# Reading a minibinder's interface, mutation by mutation

The target is the surface-adhesin protein E-like domain-containing protein from Frischella perrara.

Target sequence: MKIIISSVVIMLYLLSSTSHATLKITPPLTYEKLEFIGKNNTTDIYIIKGSESLYNNNPDLRQVSILFNELEPFELGEDNILVSSQINTYVISCKLPEFLAYEAYLYEDNFGKGKVVYAFQSDDWQTMIEQENILTTIKEILCEKDISTFN

Starting minibinder sequence: SLYERLMELLEEAKENPDDAELAEEIYNVQKAVLKELLENGDYDLYSKAQKAYLKGMGKYIKKHGMPSFLIFIPL

Here is the predicted structure of the unmutated complex.
Amino acid sequence: MKIIISSVVIMLYLLSSTSHATLKITPPLTYEKLEFIGKNNTTDIYIIKGSESLYNNNPDLRQVSILFNELEPFELGEDNILVSSQINTYVISCKLPEFLAYEAYLYEDNFGKGKVVYAFQSDDWQTMIEQENILTTIKEILCEKDISTFN
Amino acid sequence: SLYERLMELLEEAKENPDDAELAEEIYNVQKAVLKELLENGDYDLYSKAQKAYLKGMGKYIKKHGMPSFLIFIPL
């Protein structure tokens, strides 16, 4: 019964104490691989270098993991569970104004460290807005790369 | 305002952590709020709305999963 993975794993991620699907499926652990790509008043945003890949071996669908590093922690729910960083994996279409927020891990500590306090996966494609934002920046970076640089 | 509507719904969600119809309404209002804020270039309020959603919906998503994944992009 291998299909239990999607539903049960999501519930286990929410508890985080037993679901450690964290560092094994995130990009390389060395943070000198972080490339700063933007910030706002609350968050520094990095591409995790070496995380780039093709989604489903499709050269038009480019996958990357992004670190959102919070200057101040924020709450998850009302239980004083704090999030200091997020590692989100996006799949960007180079042909269509679409992206997939494929998976996300919310971390207790900065730089993707500490407990995973929430995690999820999704295959719901979303429309990318045309106004400049961090996703359009990521799209430009990924879609200008030669396909030979992807795994 | 749509943002004020979202805040009201998020307070209701804290008291109704198993209400799937409320969760779906909140998700739809959240999408509309984020779209409006992004189009207006109000990136600080955009980030606040995403974090408010996680705070207000935390009990629901820990128990039932997220109804659909929202963009977690603190712009």

All structures and binding effects here come from computation, not from measurement.

## K51W and K63V

Lys51, in the binder's third helix, hydrogen-bonds to the target's Thr42, forms a salt bridge with Glu70 and rests against Phe74. Lys63, in the same helix, has no lasting target contact. What happens when they become tryptophan and valine?

The modelled interface deteriorates sharply, and the starting design remains the baseline. The candidate cannot be placed reliably on the target, so its contacts are unknown. Losing lysine's polar bonds is a plausible cause, though the mutations are not tested separately.

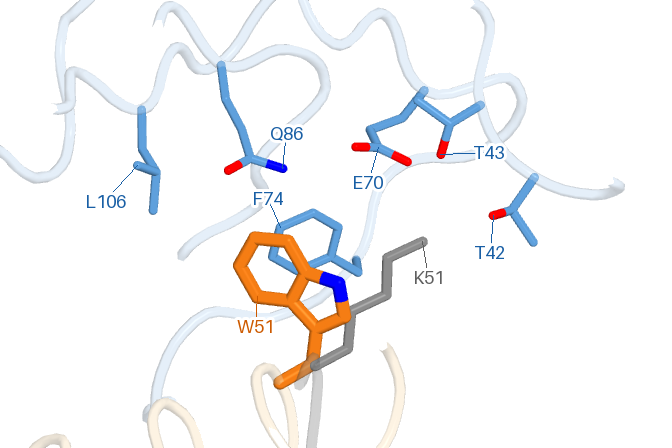
K51W, with the old side chain in gray, the new one in orange and target residues, including Thr42, Glu70 and Phe74, in blue. Each close-up shows one of several predicted models, with close polar atoms joined by dashes; only those that persist from model to model count as bonds in the text.

## F72T

In the binder's C-terminal loop, Phe72 makes backbone hydrogen bonds to the target's Asn88 and Tyr90. How does threonine fare in its place?

The modelled interface is essentially unchanged, and the baseline stays. Thr72 only grazes those same residues, which suggests that neither the aromatic ring nor these bonds are essential here.

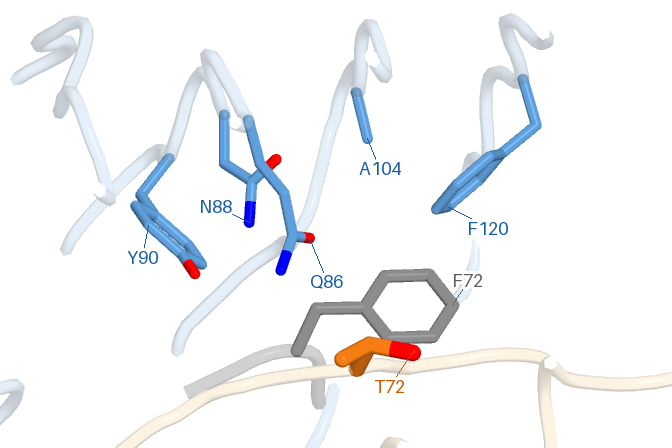
F72T near target residues Gln86, Asn88 and Tyr90.

## G58T and L75Q

The binder's Gly58, in helix 3, lightly touches the target's Gly77, while its terminal Leu75 makes a backbone hydrogen bond to the target's Asn40. What follows from threonine at 58 and glutamine at 75?

The modelled interface deteriorates severely, and both mutations are dropped. No trustworthy bound arrangement emerges. Glycine lets another chain approach closely, so a branched threonine may crowd the target's loop, but L75Q could also contribute.

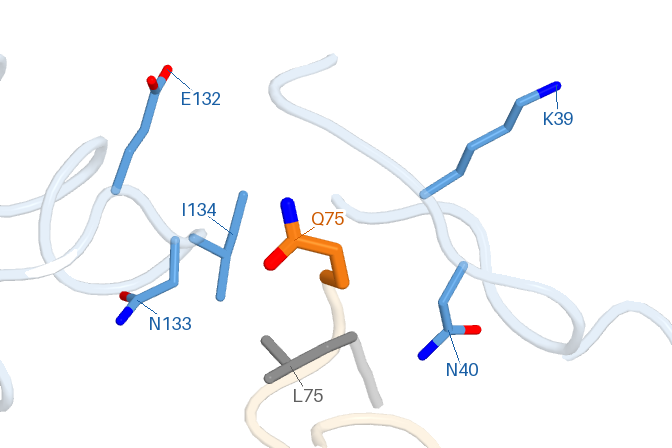
L75Q beside the target's Asn40, Asn133 and Ile134.

## K14Q and I73M

Lys14, in the binder's first helix, lies against the target's Glu78 and forms a salt bridge with it. Ile73, in the binder's loop, touches the target's Leu135. What do glutamine and methionine do here?

The modelled interface holds about level, so neither is kept. Gln14 still touches Glu78 without the salt bridge, and Met73 meets the target's Phe99 and Gln126 instead of Leu135. The binder's Tyr43 and Asp44 also gain contacts, so gains may be offsetting losses.

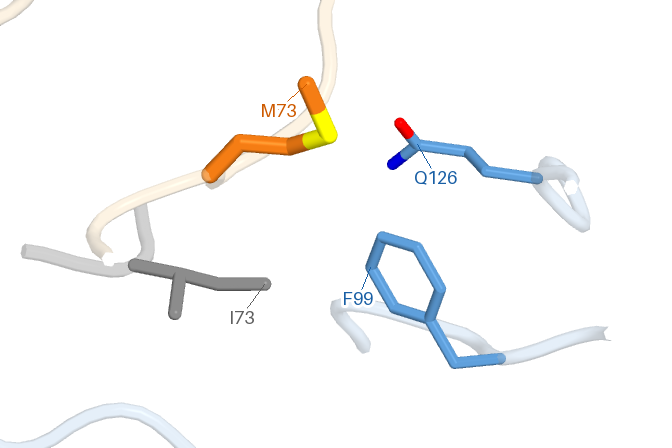
I73M with target residues Phe99 and Gln126, the old binder overlaid on the new pose.

## K62M and F72P

The binder's Lys62, in helix 3, brushes the target's Leu76 and Ile81, and its Phe72 bonds through the backbone to the target's Asn88 and Tyr90. What if they become methionine and proline?

The modelled interface improves, and this candidate becomes the baseline. Met62 settles against Leu76 and Ile81, while Pro72 only skims the target's Phe68 and Tyr90. Uncharged methionine probably suits its hydrophobic neighbours better than lysine, and proline may stiffen the loop, but neither can take the credit alone.

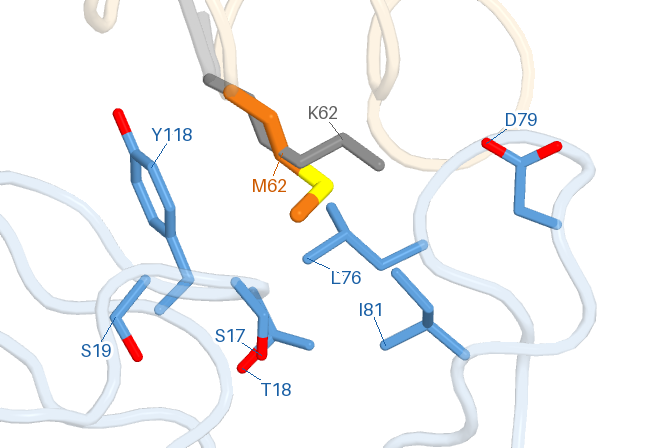
K62M among the target's Leu76, Ile81 and Tyr118.

## D44L and K55Q

On the binder's third helix, Asp44 touches and hydrogen-bonds to the target's Asn41, and Lys55 lies against the target's Glu75 in a salt bridge. How do leucine at 44 and glutamine at 55 compare?

The modelled interface deteriorates, leaving the baseline in place. Leu44 has no stable partner, and Gln55 touches Glu75 without pairing charges. The binder's Met62 also leaves the target's Leu76, although its Tyr43 and Ile71 gain contacts. Either lost polar interaction could account for the decline.

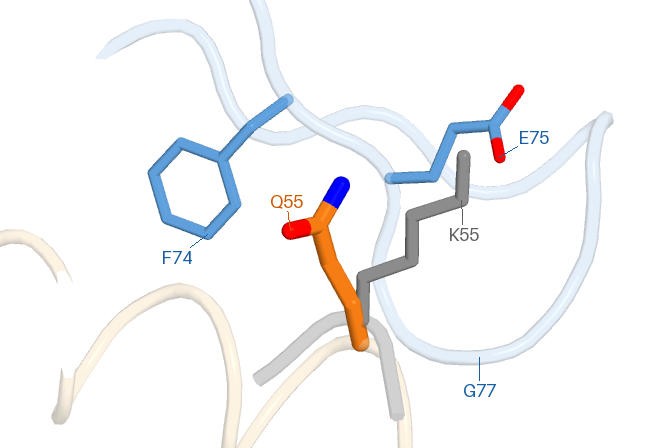
K55Q alongside target residues Phe74, Glu75 and Gly77.

## S47N

Ser47, also in the binder's third helix, hydrogen-bonds to the target's Thr42. What does the longer polar side chain of asparagine bring?

With it the modelled interface improves, and S47N joins the baseline. Asn47 gives up that bond and only just reaches the target's Asn40. Elsewhere, the binder's Leu38 gains packing against the target's Gln131 and Glu132, while its Asp44 loses packing against the target's Asn41. The local contacts do not explain the gain, which may reflect a small adjustment across the interface.

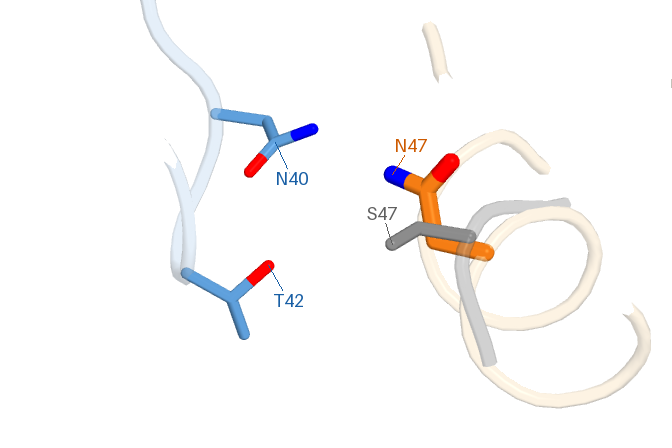
S47N with the target's Asn40 and Thr42.

## K51Q and P74F

The binder's Lys51 still engages the target's Thr42, Glu70 and Phe74, and its loop residue Pro74 sits against the target's Phe68. What is the effect of glutamine at 51 together with phenylalanine at 74?

The modelled interface deteriorates, and the candidate is set aside. Gln51 retains only the Phe74 contact, and the binder's new phenylalanine misses Phe68, merely brushing the target's Ile134. Both positions lose interactions, so the cost may be shared.

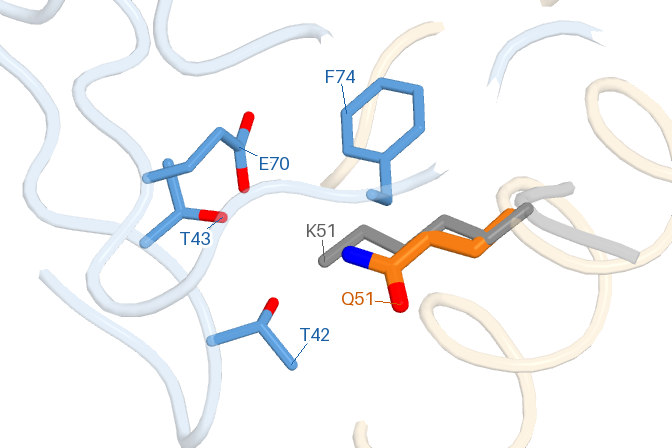
K51Q near target residues Thr42, Glu70 and Phe74.

## K51L

Suppose the binder's Lys51, with its bonds to the target's Thr42 and Glu70 and its packing against Phe74, is the only residue to change. How does leucine perform?

The modelled interface deteriorates sharply, so lysine stays. Leu51 still lies against Phe74 but makes neither polar bond. This mutation isolates the position, and it suggests that hydrophobic contact is not enough: the site appears to need lysine's charged tip too.

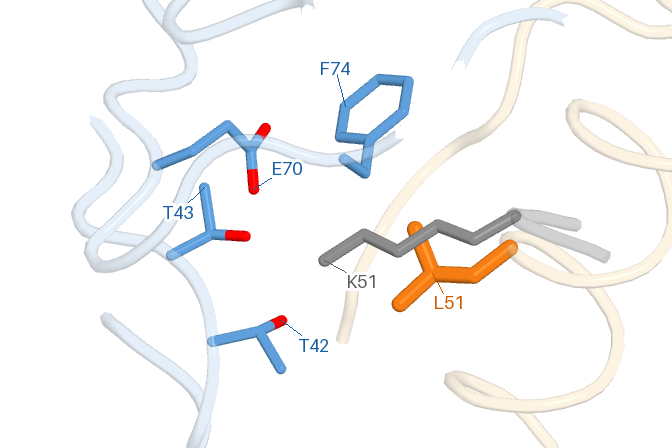
K51L beside the target's Thr42, Glu70 and Phe74.

## G58S and F69I

In this baseline, the binder's Gly58 grazes the target's Leu76 and Gly77, and its loop residue Phe69 has no persistent contact. Where do serine at 58 and isoleucine at 69 take the design?

The modelled interface deteriorates greatly, and neither mutation is retained. The binder's placement is too uncertain to read contacts from. Even serine may be too large at 58, which would fit the threonine candidate, but both results involve a second mutation.

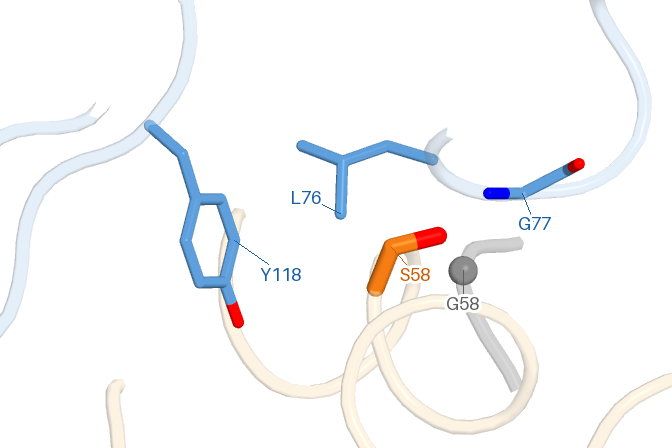
G58S with target residues Leu76, Gly77 and Tyr118.

## K51R and S68R

The binder's Lys51 contacts the target's Thr42, Glu70 and Phe74, while its Ser68, in the loop, lightly touches the target's Asp124. What happens with arginine at both positions?

The modelled interface deteriorates steeply, and the baseline stands. The binder shifts, with Arg51 keeping the Glu70 salt bridge and Phe74 contact but losing the Thr42 hydrogen bond. Arg68 finds no regular partner. Position 51 may need lysine's shape as well as its charge, although S68R could be responsible too.

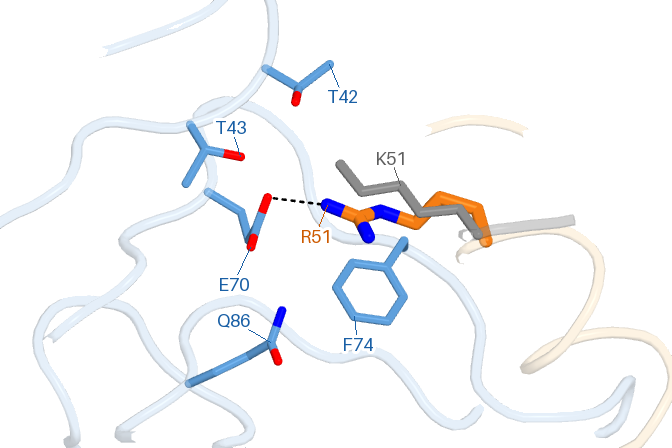
K51R among the target's Thr42, Glu70, Phe74 and Gln86.

## K51M and L70S

Methionine now replaces the binder's Lys51, the partner of the target's Thr42, Glu70 and Phe74. Serine replaces the binder's Leu70, a loop residue that skims the target's Ala101. How does this pair fare?

The modelled interface deteriorates severely, and the pair is discarded. There is no dependable pose to inspect. Methionine resembles lysine in length but lacks its charged amino group, so the result fits the reading of K51L, without ruling out a cost from L70S.

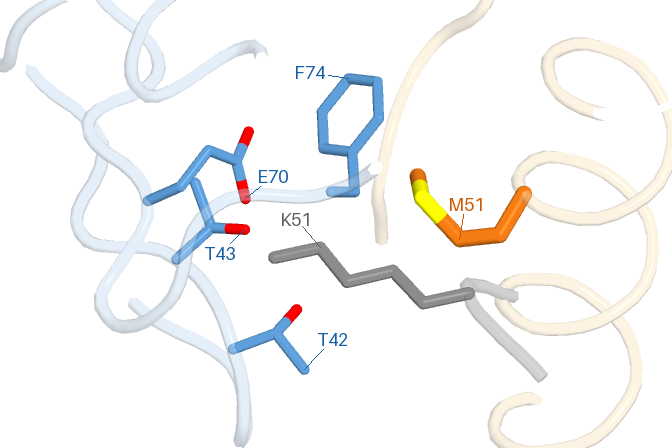
K51M next to target residues Thr42, Glu70 and Phe74.

## K14N and F69D

The binder's Lys14 now rests against the target's Glu78 without a salt bridge, and its Phe69 still lacks a stable contact. What comes of asparagine at 14 and aspartate at 69?

The modelled interface improves, and both mutations enter the baseline. Asn14 touches Glu78 and hydrogen-bonds to it, while Asp69 only brushes the target's Gln126. The binder shifts: its Ser68 gains packing against the target's Phe120, and its Pro72 a backbone hydrogen bond to the target's Gln86. Its Leu38 and Met66 lose contact with the target's Glu132 and Phe120, respectively. The benefit may come from the new bond at 14, the resettled loop or both.

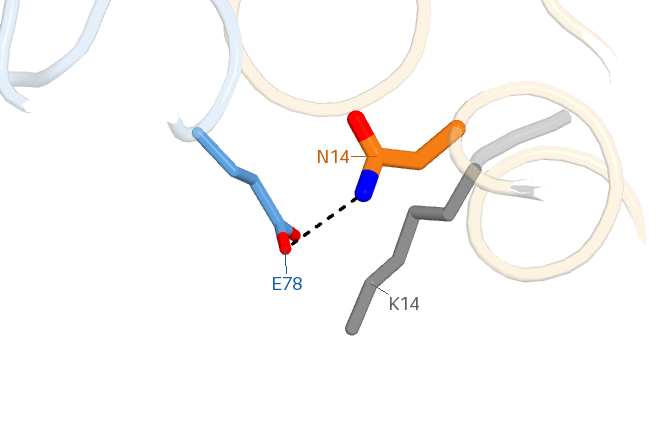
K14N with the target's Glu78, the old binder overlaid on the new pose.

## G58V

The binder's Gly58 remains in faint contact with the target's Leu76 and Gly77. What does valine do there, with nothing else changed?

The modelled interface deteriorates sharply, so glycine is retained. Val58 does pack against both residues, but the binder moves and its Leu54 loses a backbone-to-backbone hydrogen bond with Gly77. The binder's Leu38 and Lys55 also lose contacts, while Tyr43 and Asp44 gain some. A side chain at 58 probably holds the helix away from the target's loop, which would also fit the serine and threonine candidates.

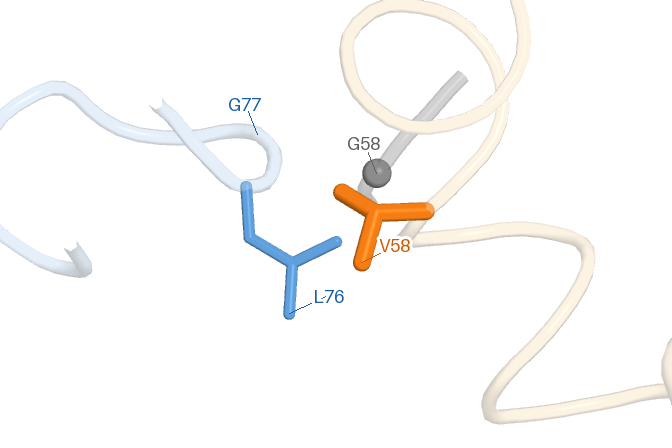
G58V beside target residues Leu76 and Gly77.

## L54A and Y60R

Besides its backbone bond to the target's Gly77, the binder's Leu54 nestles against the target's Phe74 and Leu76. Tyr60, also in the binder's third helix, makes no consistent contact. What if they become alanine and arginine?

The modelled interface deteriorates greatly, and the baseline is kept. Ala54 preserves the backbone bond and Phe74 contact but no longer reaches Leu76, and Arg60 has no steady partner. The binder's Pro72 also loses its bond to the target's Gln86. Reduced hydrophobic packing at 54 is a likely cause, though Y60R might disturb the binder itself.

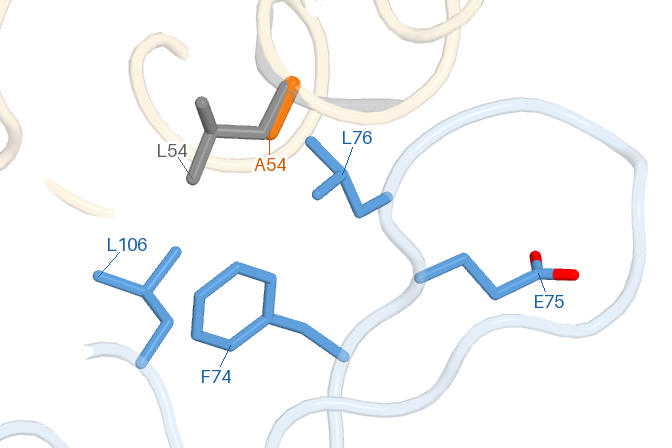
L54A near the target's Phe74, Leu76 and Leu106.

## D44R and I61T

Along the binder's third helix, Asp44 hydrogen-bonds to the target's Asn41, and Ile61 leans on the target's Tyr118. How do arginine at 44 and threonine at 61 compare?

The modelled interface deteriorates, and neither is adopted. In a shifted pose, Arg44 touches Asn41 without the hydrogen bond, and Thr61 trades packing for a backbone hydrogen bond to Tyr118. Other contacts come and go, with the bond from the binder's Asn14 to the target's Glu78 among the losses. As with D44L, losing aspartate's bond may matter, but it is again not isolated.

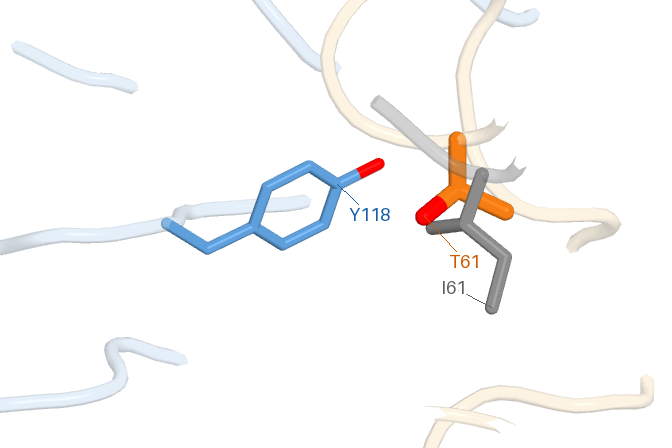
I61T with target residue Tyr118.

## N28W and S68M

Asn28, in the binder's second helix, has no lasting contact. The binder's Ser68 now touches the target's Phe120, hydrogen-bonds to Asp124 and makes a backbone hydrogen bond to Gln126. What follows from tryptophan at 28 and methionine at 68?

Here the modelled interface deteriorates, so the baseline carries on. Trp28 gains no stable partner, and Met68 lies against Asp124 and Gln126 without bonding to them. A small polar residue probably suits this spot better, and a new salt bridge from the binder's Lys59 to the target's Asp79 appears not to compensate. An effect of N28W cannot be excluded.

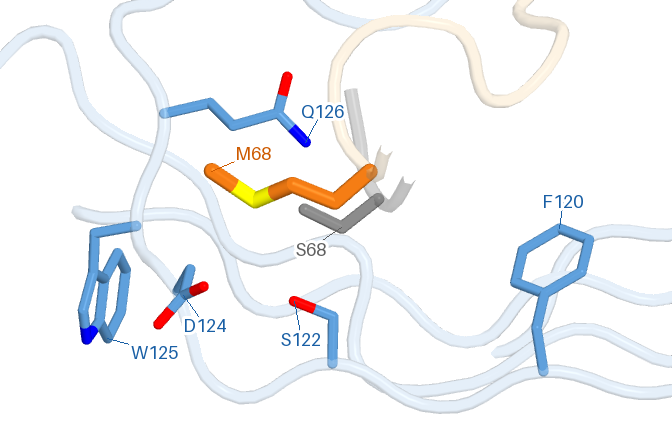
S68M among the target's Phe120, Asp124 and Gln126.

## E24D

Glu24, in the binder's second helix, has no persistent contact with the target. What happens when it is shortened to aspartate?

The modelled interface stays much the same, and the mutation is not carried forward. Asp24 likewise lacks a partner, although the pose shifts and packing against the target's Glu78 passes from the binder's Asn14 and Lys55 to Lys59. Keeping the same charge outside the interface plausibly costs little.

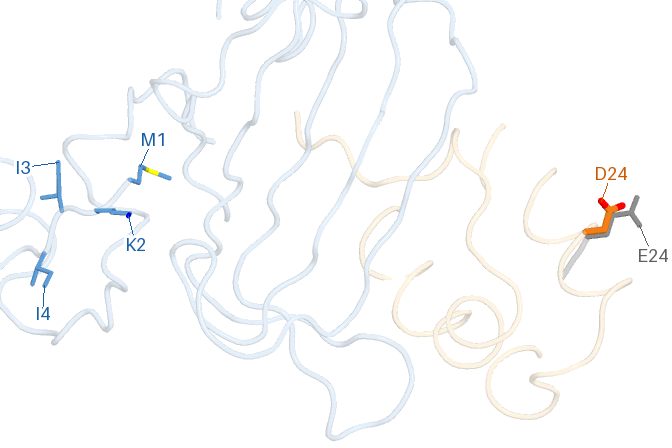
E24D with target residues Met1, Lys2, Ile3 and Ile4.

## The design with K14N, S47N, K62M, F69D and F72P

The best design of the series carries these mutations. Its modelled interface improves greatly on that of the starting design and is predicted with confidence.

Final sequence: SLYERLMELLEEANENPDDAELAEEIYNVQKAVLKELLENGDYDLYNKAQKAYLKGMGKYIMKHGMPSDLIPIPL

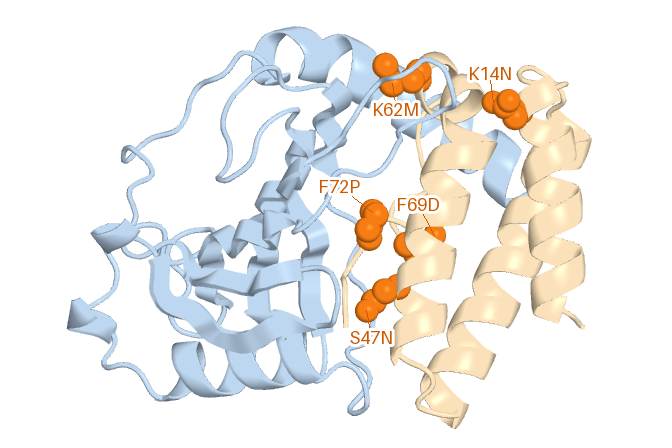
The whole final complex, with the target in pale blue, the binder in pale orange and the side chains that differ from the start as orange spheres.

So what does this target want from a binder? The predictions favor a third helix fitted closely against the target's loop from Phe74 to Glu78. The clearest preferences are lysine at binder position 51, which combines packing on the target's Phe74 with bonds to Thr42 and Glu70, and glycine at 58, which appears to leave room for that loop.

With less certainty, because the mutations come in pairs, they favor sizeable hydrophobic side chains at binder positions 54, 61 and 62, covering the target's Phe74, Leu76 and Tyr118. Around these, they favor polar partners: the binder's Asn14 for the target's Glu78, Asp44 for Asn41, and Lys55 for Glu75. Asparagine is preferred over serine at 47, for reasons the contacts leave unclear.

In the binder's loop, the favored design has a small hydrogen-bonding Ser68, an Asp69 with little direct contact, and a Pro72 that bonds through its backbone to the target's Gln86 and Asn88. Its nonpolar Ile71, Ile73 and Pro74 lie against the target's Phe120, Tyr90, Phe99, Leu135 and Phe68.

The predictions argue against replacing the binder's Lys51, adding a side chain at 58 and, more tentatively, shrinking Leu54 or giving up the polar bonds at 44, 55 and 68.